# Nanobody variants against a head-tail adaptor protein

Our target is the head-tail adaptor protein: MRGIGGNAVADIQVKSITRNEIGEQEVTWISEDTLTGWLDLSGGDSKYTTYNAKVQESTHMFVADYKQLSDMIKAENSRMVVNGQVYDIMLIDDPMGMHEQLEIYLKYTGGQ

Our starting nanobody, numbered sequentially like the target, is: EVQLVESGGGVVQPGGSLRLSCAASGFTSSFALMYWYRQAAGIERELIATILNERFTYMVDSVKGRFTISRDNSENTMYLQMNSLRAEDTGLYYCARRDFGEDLEYYWGQGTLVTVSS

The structures and binding effects here are computed predictions, and experiments might show something different.

## CDR3 position 106 and CDR2 position 58

We begin with Y106K in the nanobody: predicted to bind far more poorly than the starting design, our reference. Binder Tyr106 rests on target Pro95 and Met96 and hydrogen-bonds to Asp93 and the Met96 backbone. The mutant cannot be placed reliably, so we can only infer that lysine suits this partly nonpolar patch badly.

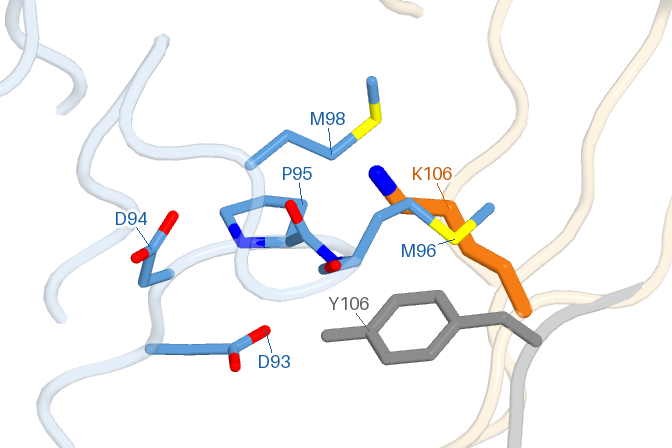
Y106K overlaid on the reference pose, with the old side chain gray, the new one orange, and target residues including Asp93, Pro95 and Met96 blue. Throughout, dashed lines are the polar contacts of just the one model drawn; the discussion ignores those that don't recur across predictions.

Carrying Y58K and Y106V, the modelled complex appears less stable than the reference. Binder Tyr58 lies against target Ile4, Trp38 and Val63 and hydrogen-bonds to Asp40. With both tyrosines replaced and no dependable structure, we cannot divide the blame.

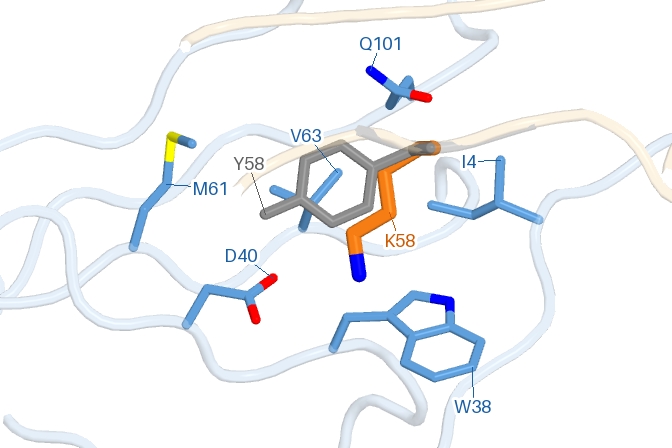
Y58K overlaid on the reference pose, near target Ile4, Trp38, Asp40 and Val63.

The model says Y58R weakens the interface. Arginine could in principle pair with target Asp40, but no trustworthy pose emerges. Its charge probably sits poorly on the greasy surface that tyrosine covers.

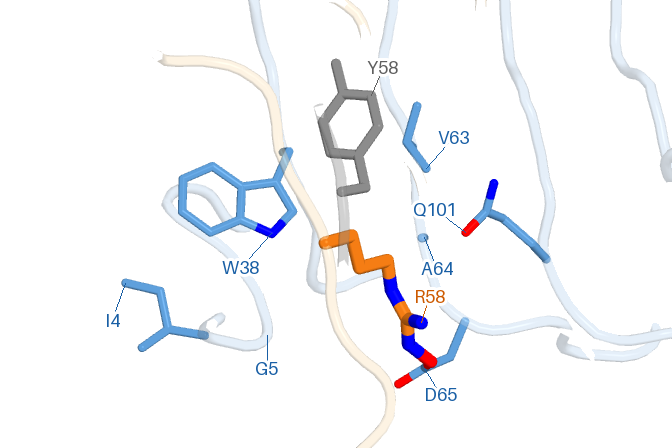
Y58R beside target Ile4, Trp38 and Val63.

Next, Y58I: a far better binder by prediction, and our new reference. Isoleucine keeps the packing against target Ile4, Trp38 and Val63 without the bond to Asp40. Elsewhere, binder Leu52 meets target Ser42, binder Tyr35 leaves target Pro95, and binder Tyr106 loses its hydrogen bonds. A gain despite those losses suggests that hydrophobic fit matters most at position 58.

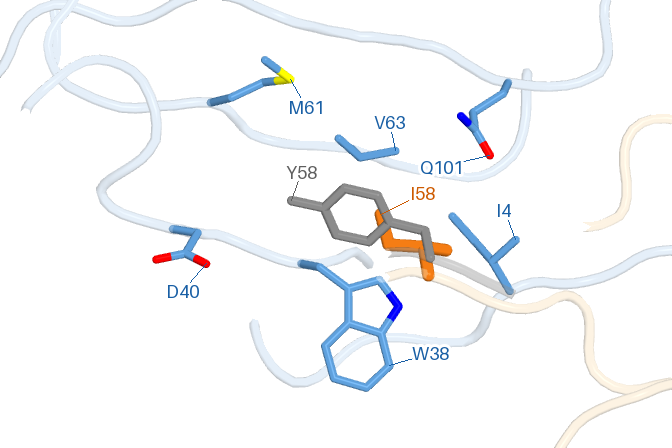
Y58I beside target Ile4, Trp38, Asp40 and Val63.

Against this reference, the I58F mutant loses heavily on predicted affinity. Phenylalanine touches the same target residues, so its partners alone don't explain the drop. Among other shifts, binder Leu52 leaves target Ser42. Taken with tyrosine, this suggests that a compact, branched side chain fits better than a ring.

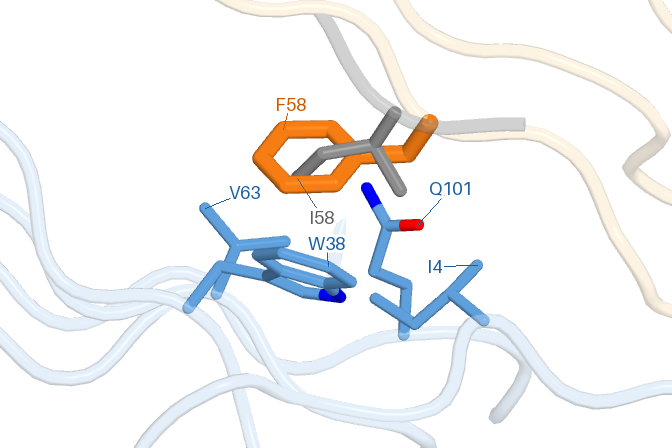
I58F beside target Ile4, Trp38 and Val63.

## Around CDR2 and the target loop at Tyr51

Now F56Y in the binder: predicted to be on par with the reference. Binder Phe56 contacts target Asp40, Met61 and Val63. Tyrosine adds hydrogen bonds to the target backbone at Trp38 and Met61 but gives up Val63, perhaps an even trade. We keep phenylalanine.

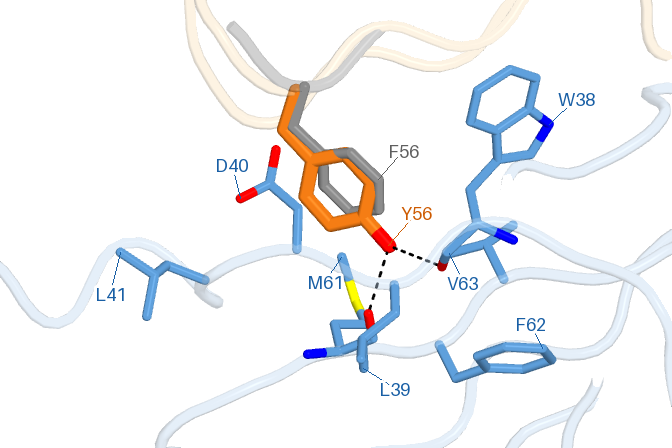
F56Y among target Trp38, Asp40, Met61 and Val63.

With G101A, the computed complex appears as stable as the reference. Binder Gly101 only grazes target Tyr51 and Asn52, and alanine just brushes Tyr51. Little seems at stake in this arrangement, and glycine stays.

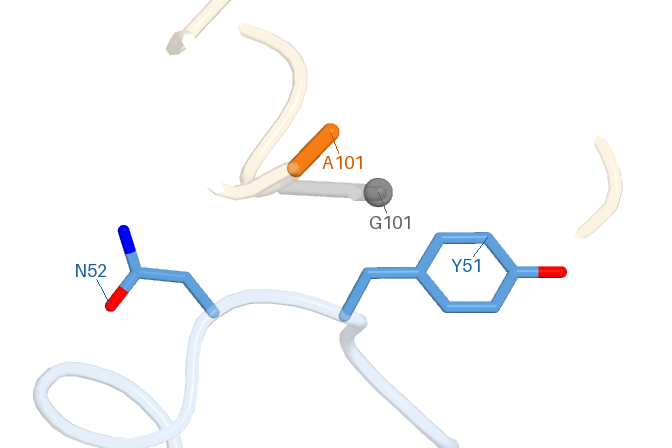
G101A near target Tyr51 and Asn52.

The model says F31K and F56Y together weaken the interface. Binder Phe31 sits against target Tyr48 and Val55, whereas lysine hardly reaches Asp45 and Lys47. Binder Tyr56 now retains only the packing on target Asp40. Lost nonpolar contact may be the cost, but F31K is not tested alone.

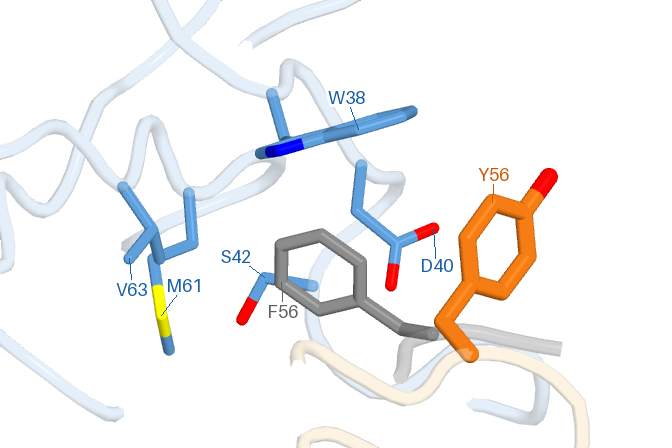
F56Y in the double mutant, with target Asp40, Met61 and Val63.

Then M59Y: no predicted change in binding. Either side chain merely skims target Gly3 and Ile4, which presumably gives the ring little to do. Methionine stays.

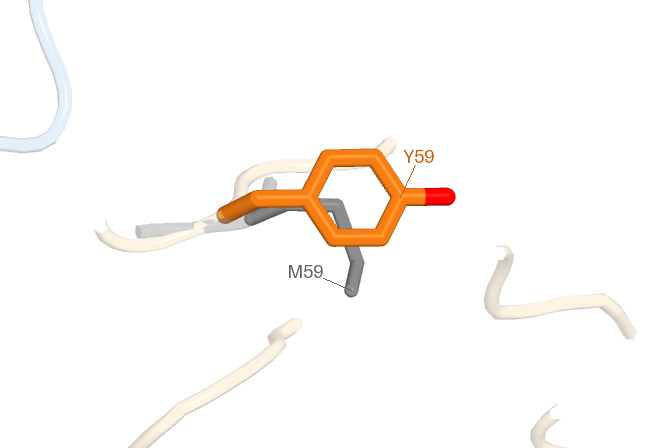
M59Y, with no target residue close enough to be drawn.

Set against the reference, the G101I mutant ties on predicted affinity. Like glycine, isoleucine makes only glancing contact, here with target Thr50, Tyr51 and Asn52. Binder Ser29 and Phe31 pick up contacts with target Tyr51, to no net benefit, so the reference stands.

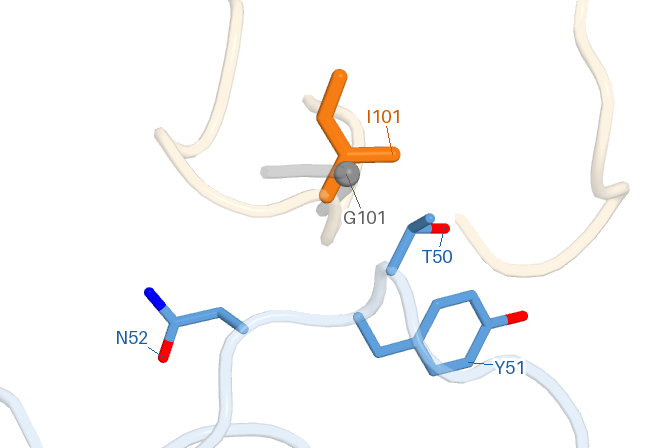
G101I near target Thr50, Tyr51 and Asn52.

Put F100E in the binder, and we expect binding on par with the reference. Binder Phe100 leans on target Val55 and Tyr105, with a backbone hydrogen bond to Asn52. Glutamate instead lies against target Thr49 and pairs its backbone with Tyr51. New hydrogen bonds from binder Arg98, Gly101 and Glu102 may offset the lost ring. We do not carry it forward.

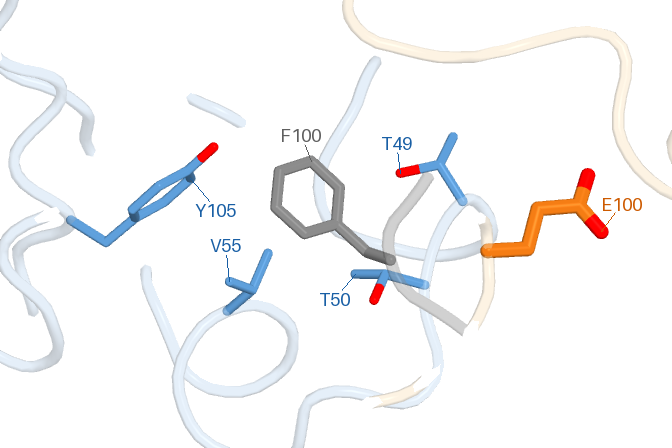
F100E with target Thr49, Thr50, Val55 and Tyr105.

## The target's Met96 patch and binder position 31

Carrying Y106K, now alongside Ile58, the modelled complex appears far less stable than the reference. Tyrosine covers target Pro95 and Met96, while lysine keeps only Met96. Lysine has thus fared badly in both backgrounds, though this doesn't separate losing a ring from adding a positive charge.

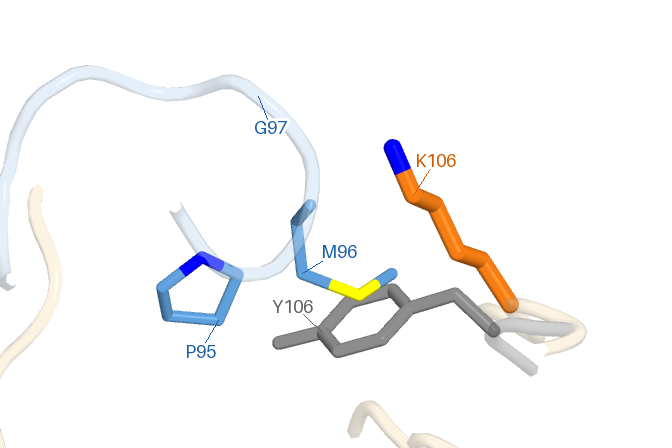
Y106K beside target Pro95, Met96 and Gly97.

The model says F31E leaves the interface about as strong as before. Packing against target Tyr48 and Val55 gives way to a faint touch on Thr49, while binder Phe100 gains target Thr50, possibly compensating. So the ring at 31 seems dispensable in this background, although we retain it.

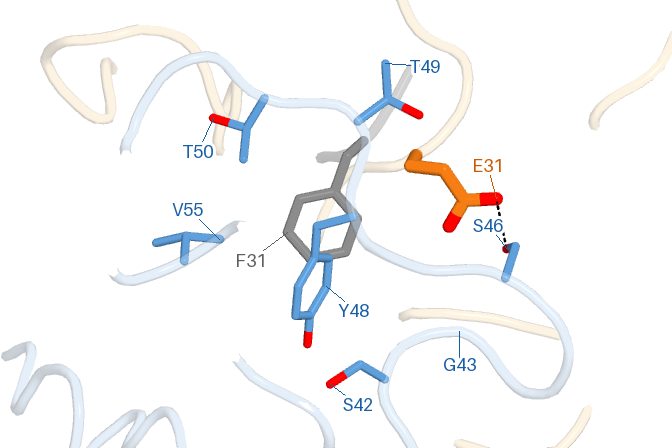
F31E with target Tyr48, Thr49, Thr50 and Val55.

Now Y106D: a better predicted binder, which joins Ile58 in the reference. Aspartate, just like lysine, keeps target Met96 and loses Pro95, so the missing ring cannot by itself explain lysine's result. Charge or length may be the difference, though aspartate forms no salt bridge. The benefit could also be indirect: binder Ser30, Phe31 and Leu33 gain contacts with target Thr49, Tyr105 and Glu103, respectively, even as binder Ile58 leaves target Trp38.

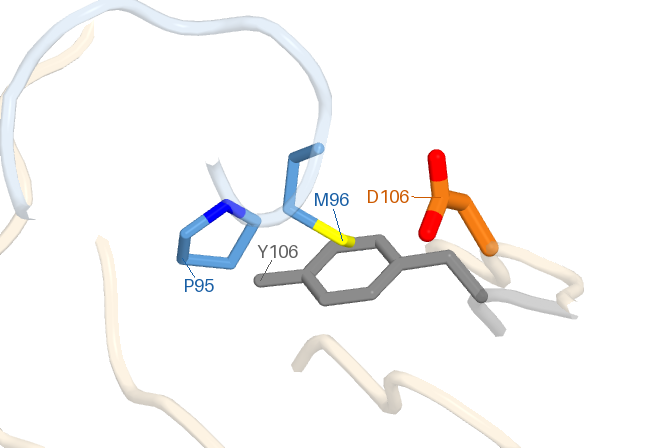
Y106D beside target Pro95 and Met96.

## CDR1 and CDR3 along target Thr49 to Asn52

Against that reference, the mutant with E54D and F100L wins on predicted affinity, and both replacements carry forward. Neither acid at binder position 54 holds a lasting target contact. Leu100 keeps target Val55, releases Tyr105, and swaps a backbone hydrogen bond to Thr50 for one with Asn52. Binder Ser29 and Phe31 now pair their backbones with target Thr49 and Thr50, and Phe31 meets target Tyr51. The smaller leucine may let these loops settle together, but we cannot separate its effect from that of E54D.

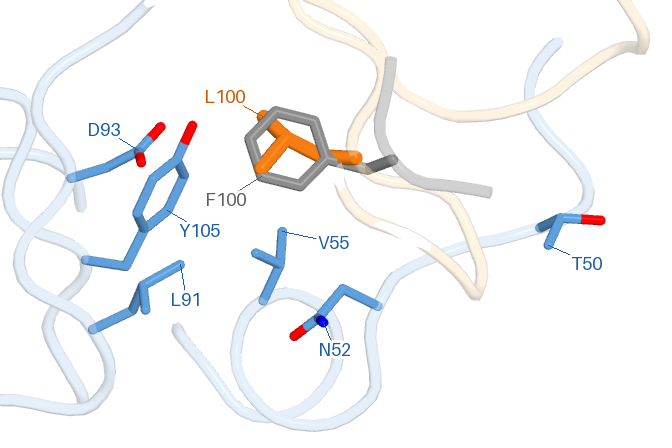
F100L with target Thr50, Asn52, Val55 and Tyr105.

S29F and N53T in the binder: likely poorer binding than the new reference, the model predicts. Binder Ser29 nestles against target Thr49, backbone bonded to backbone, whereas phenylalanine finds no stable partner. Binder position 53 just trades a light touch on target Leu41 for one on Ser42. Binder Phe31 also loses its hold on target Thr50, Tyr51 and Val55.

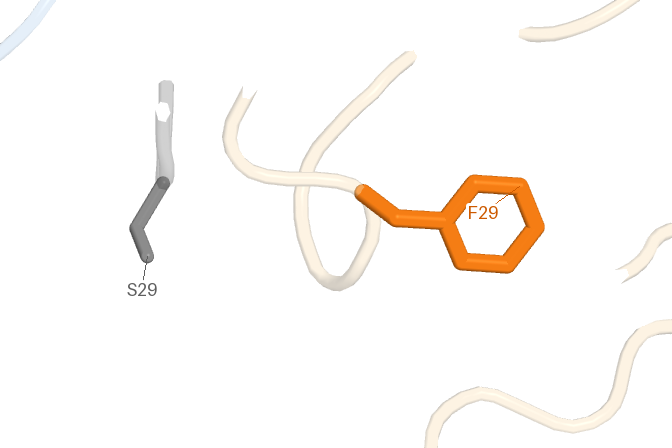
S29F in the double mutant, with the old binder overlaid on the new pose and no target residue near enough to draw.

With G101V, the computed complex appears less stable than the reference. Binder Gly101 by now shares a backbone hydrogen bond with target Asn52. Valine bonds to target Thr50 and Tyr51 instead, and the backbone pairing of binder Ser29 and Phe31 disappears. Alanine and isoleucine are tolerated in the earlier background, so glycine seems to matter once the loops fit closely.

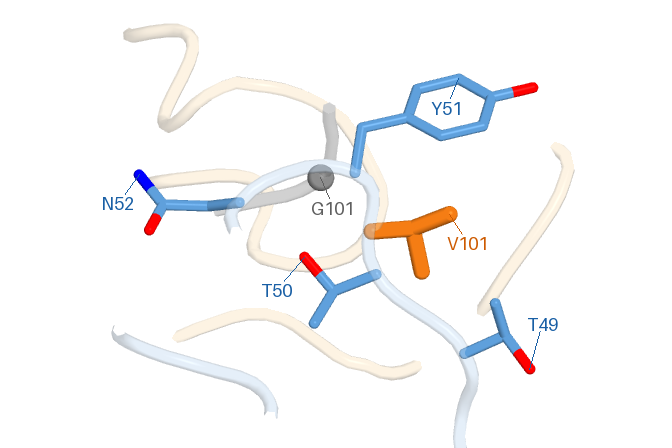
G101V with target Thr49, Thr50, Tyr51 and Asn52.

The model says S29F alone weakens the interface. Again the contact with target Thr49 goes, and binder Phe31 lets go of target Thr50, Tyr51 and Val55. The loss therefore needs no help from N53T. A bulky ring probably cannot fit where the backbones meet.

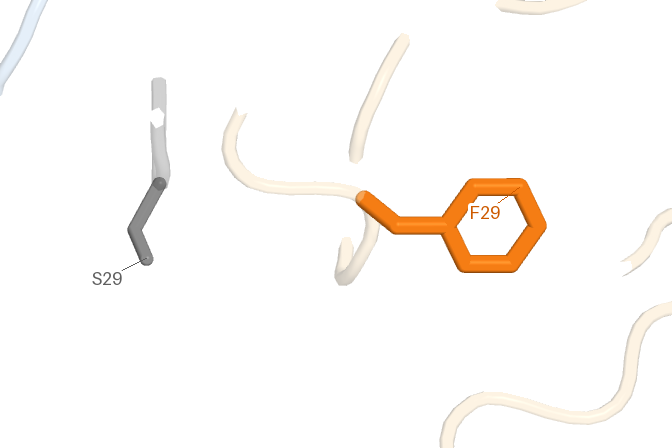
S29F, with the old binder overlaid on the new pose and no target residue near enough to draw.

And G101W: a worse binder by prediction. Tryptophan lies against target Thr50 but gives up glycine's backbone bond to Asn52. Binder Ser29 and Phe31 lose their backbone pairing too, as with valine, suggesting that bulk here in CDR3 unsettles CDR1.

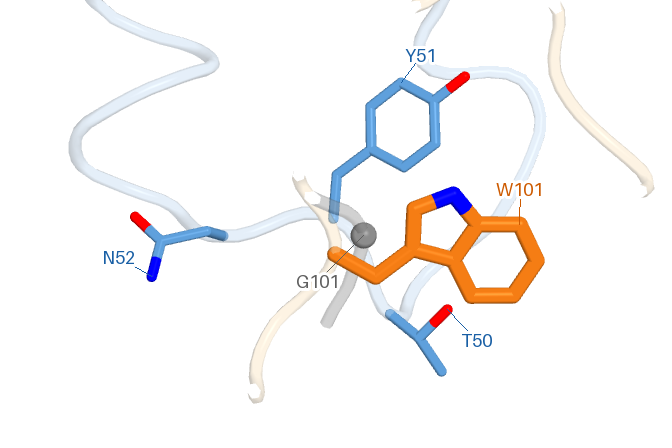
G101W with target Thr50, Tyr51 and Asn52.

## The whole interface

The best design in the series carries E54D, Y58I, F100L and Y106D. It is predicted to bind far better than the start, with a confidently modelled interface.

Its sequence is: EVQLVESGGGVVQPGGSLRLSCAASGFTSSFALMYWYRQAAGIERELIATILNDRFTIMVDSVKGRFTISRDNSENTMYLQMNSLRAEDTGLYYCARRDLGEDLEDYWGQGTLVTVSS

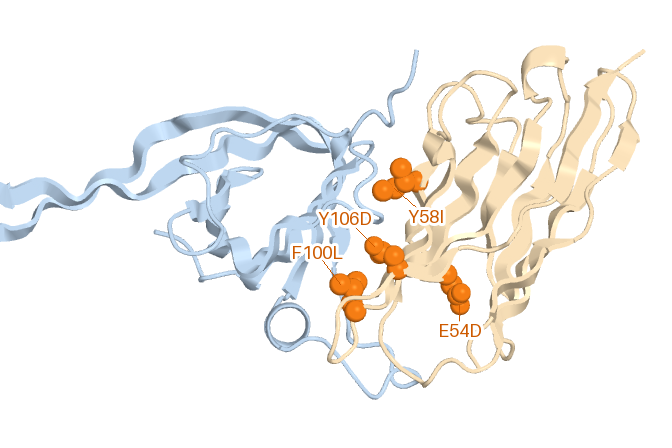
The final complex, with the target pale blue, the binder pale orange, and side chains that differ from the start as orange spheres.

So what does this target want? The predictions favor a compact, branched hydrophobe at binder position 58, against target Ile4, Trp38 and Val63. They favor aspartate at 106, beside target Met96. Along target Thr49 to Asn52, they favor backbone pairing, with the binder's small Ser29 and Gly101, and with its Phe31 and Leu100 against target Val55, though leucine is tested only together with Asp54.

Unvaried binder residues supply much of the remaining contact: Tyr35, Tyr37 and Trp108 gather around target Met96, and binder Arg98 forms a salt bridge with target Asp93. The predictions argue against rings or positive charges at binder position 58, lysine at 106, a bulky ring at 29, and larger side chains at 101 once the loops have paired.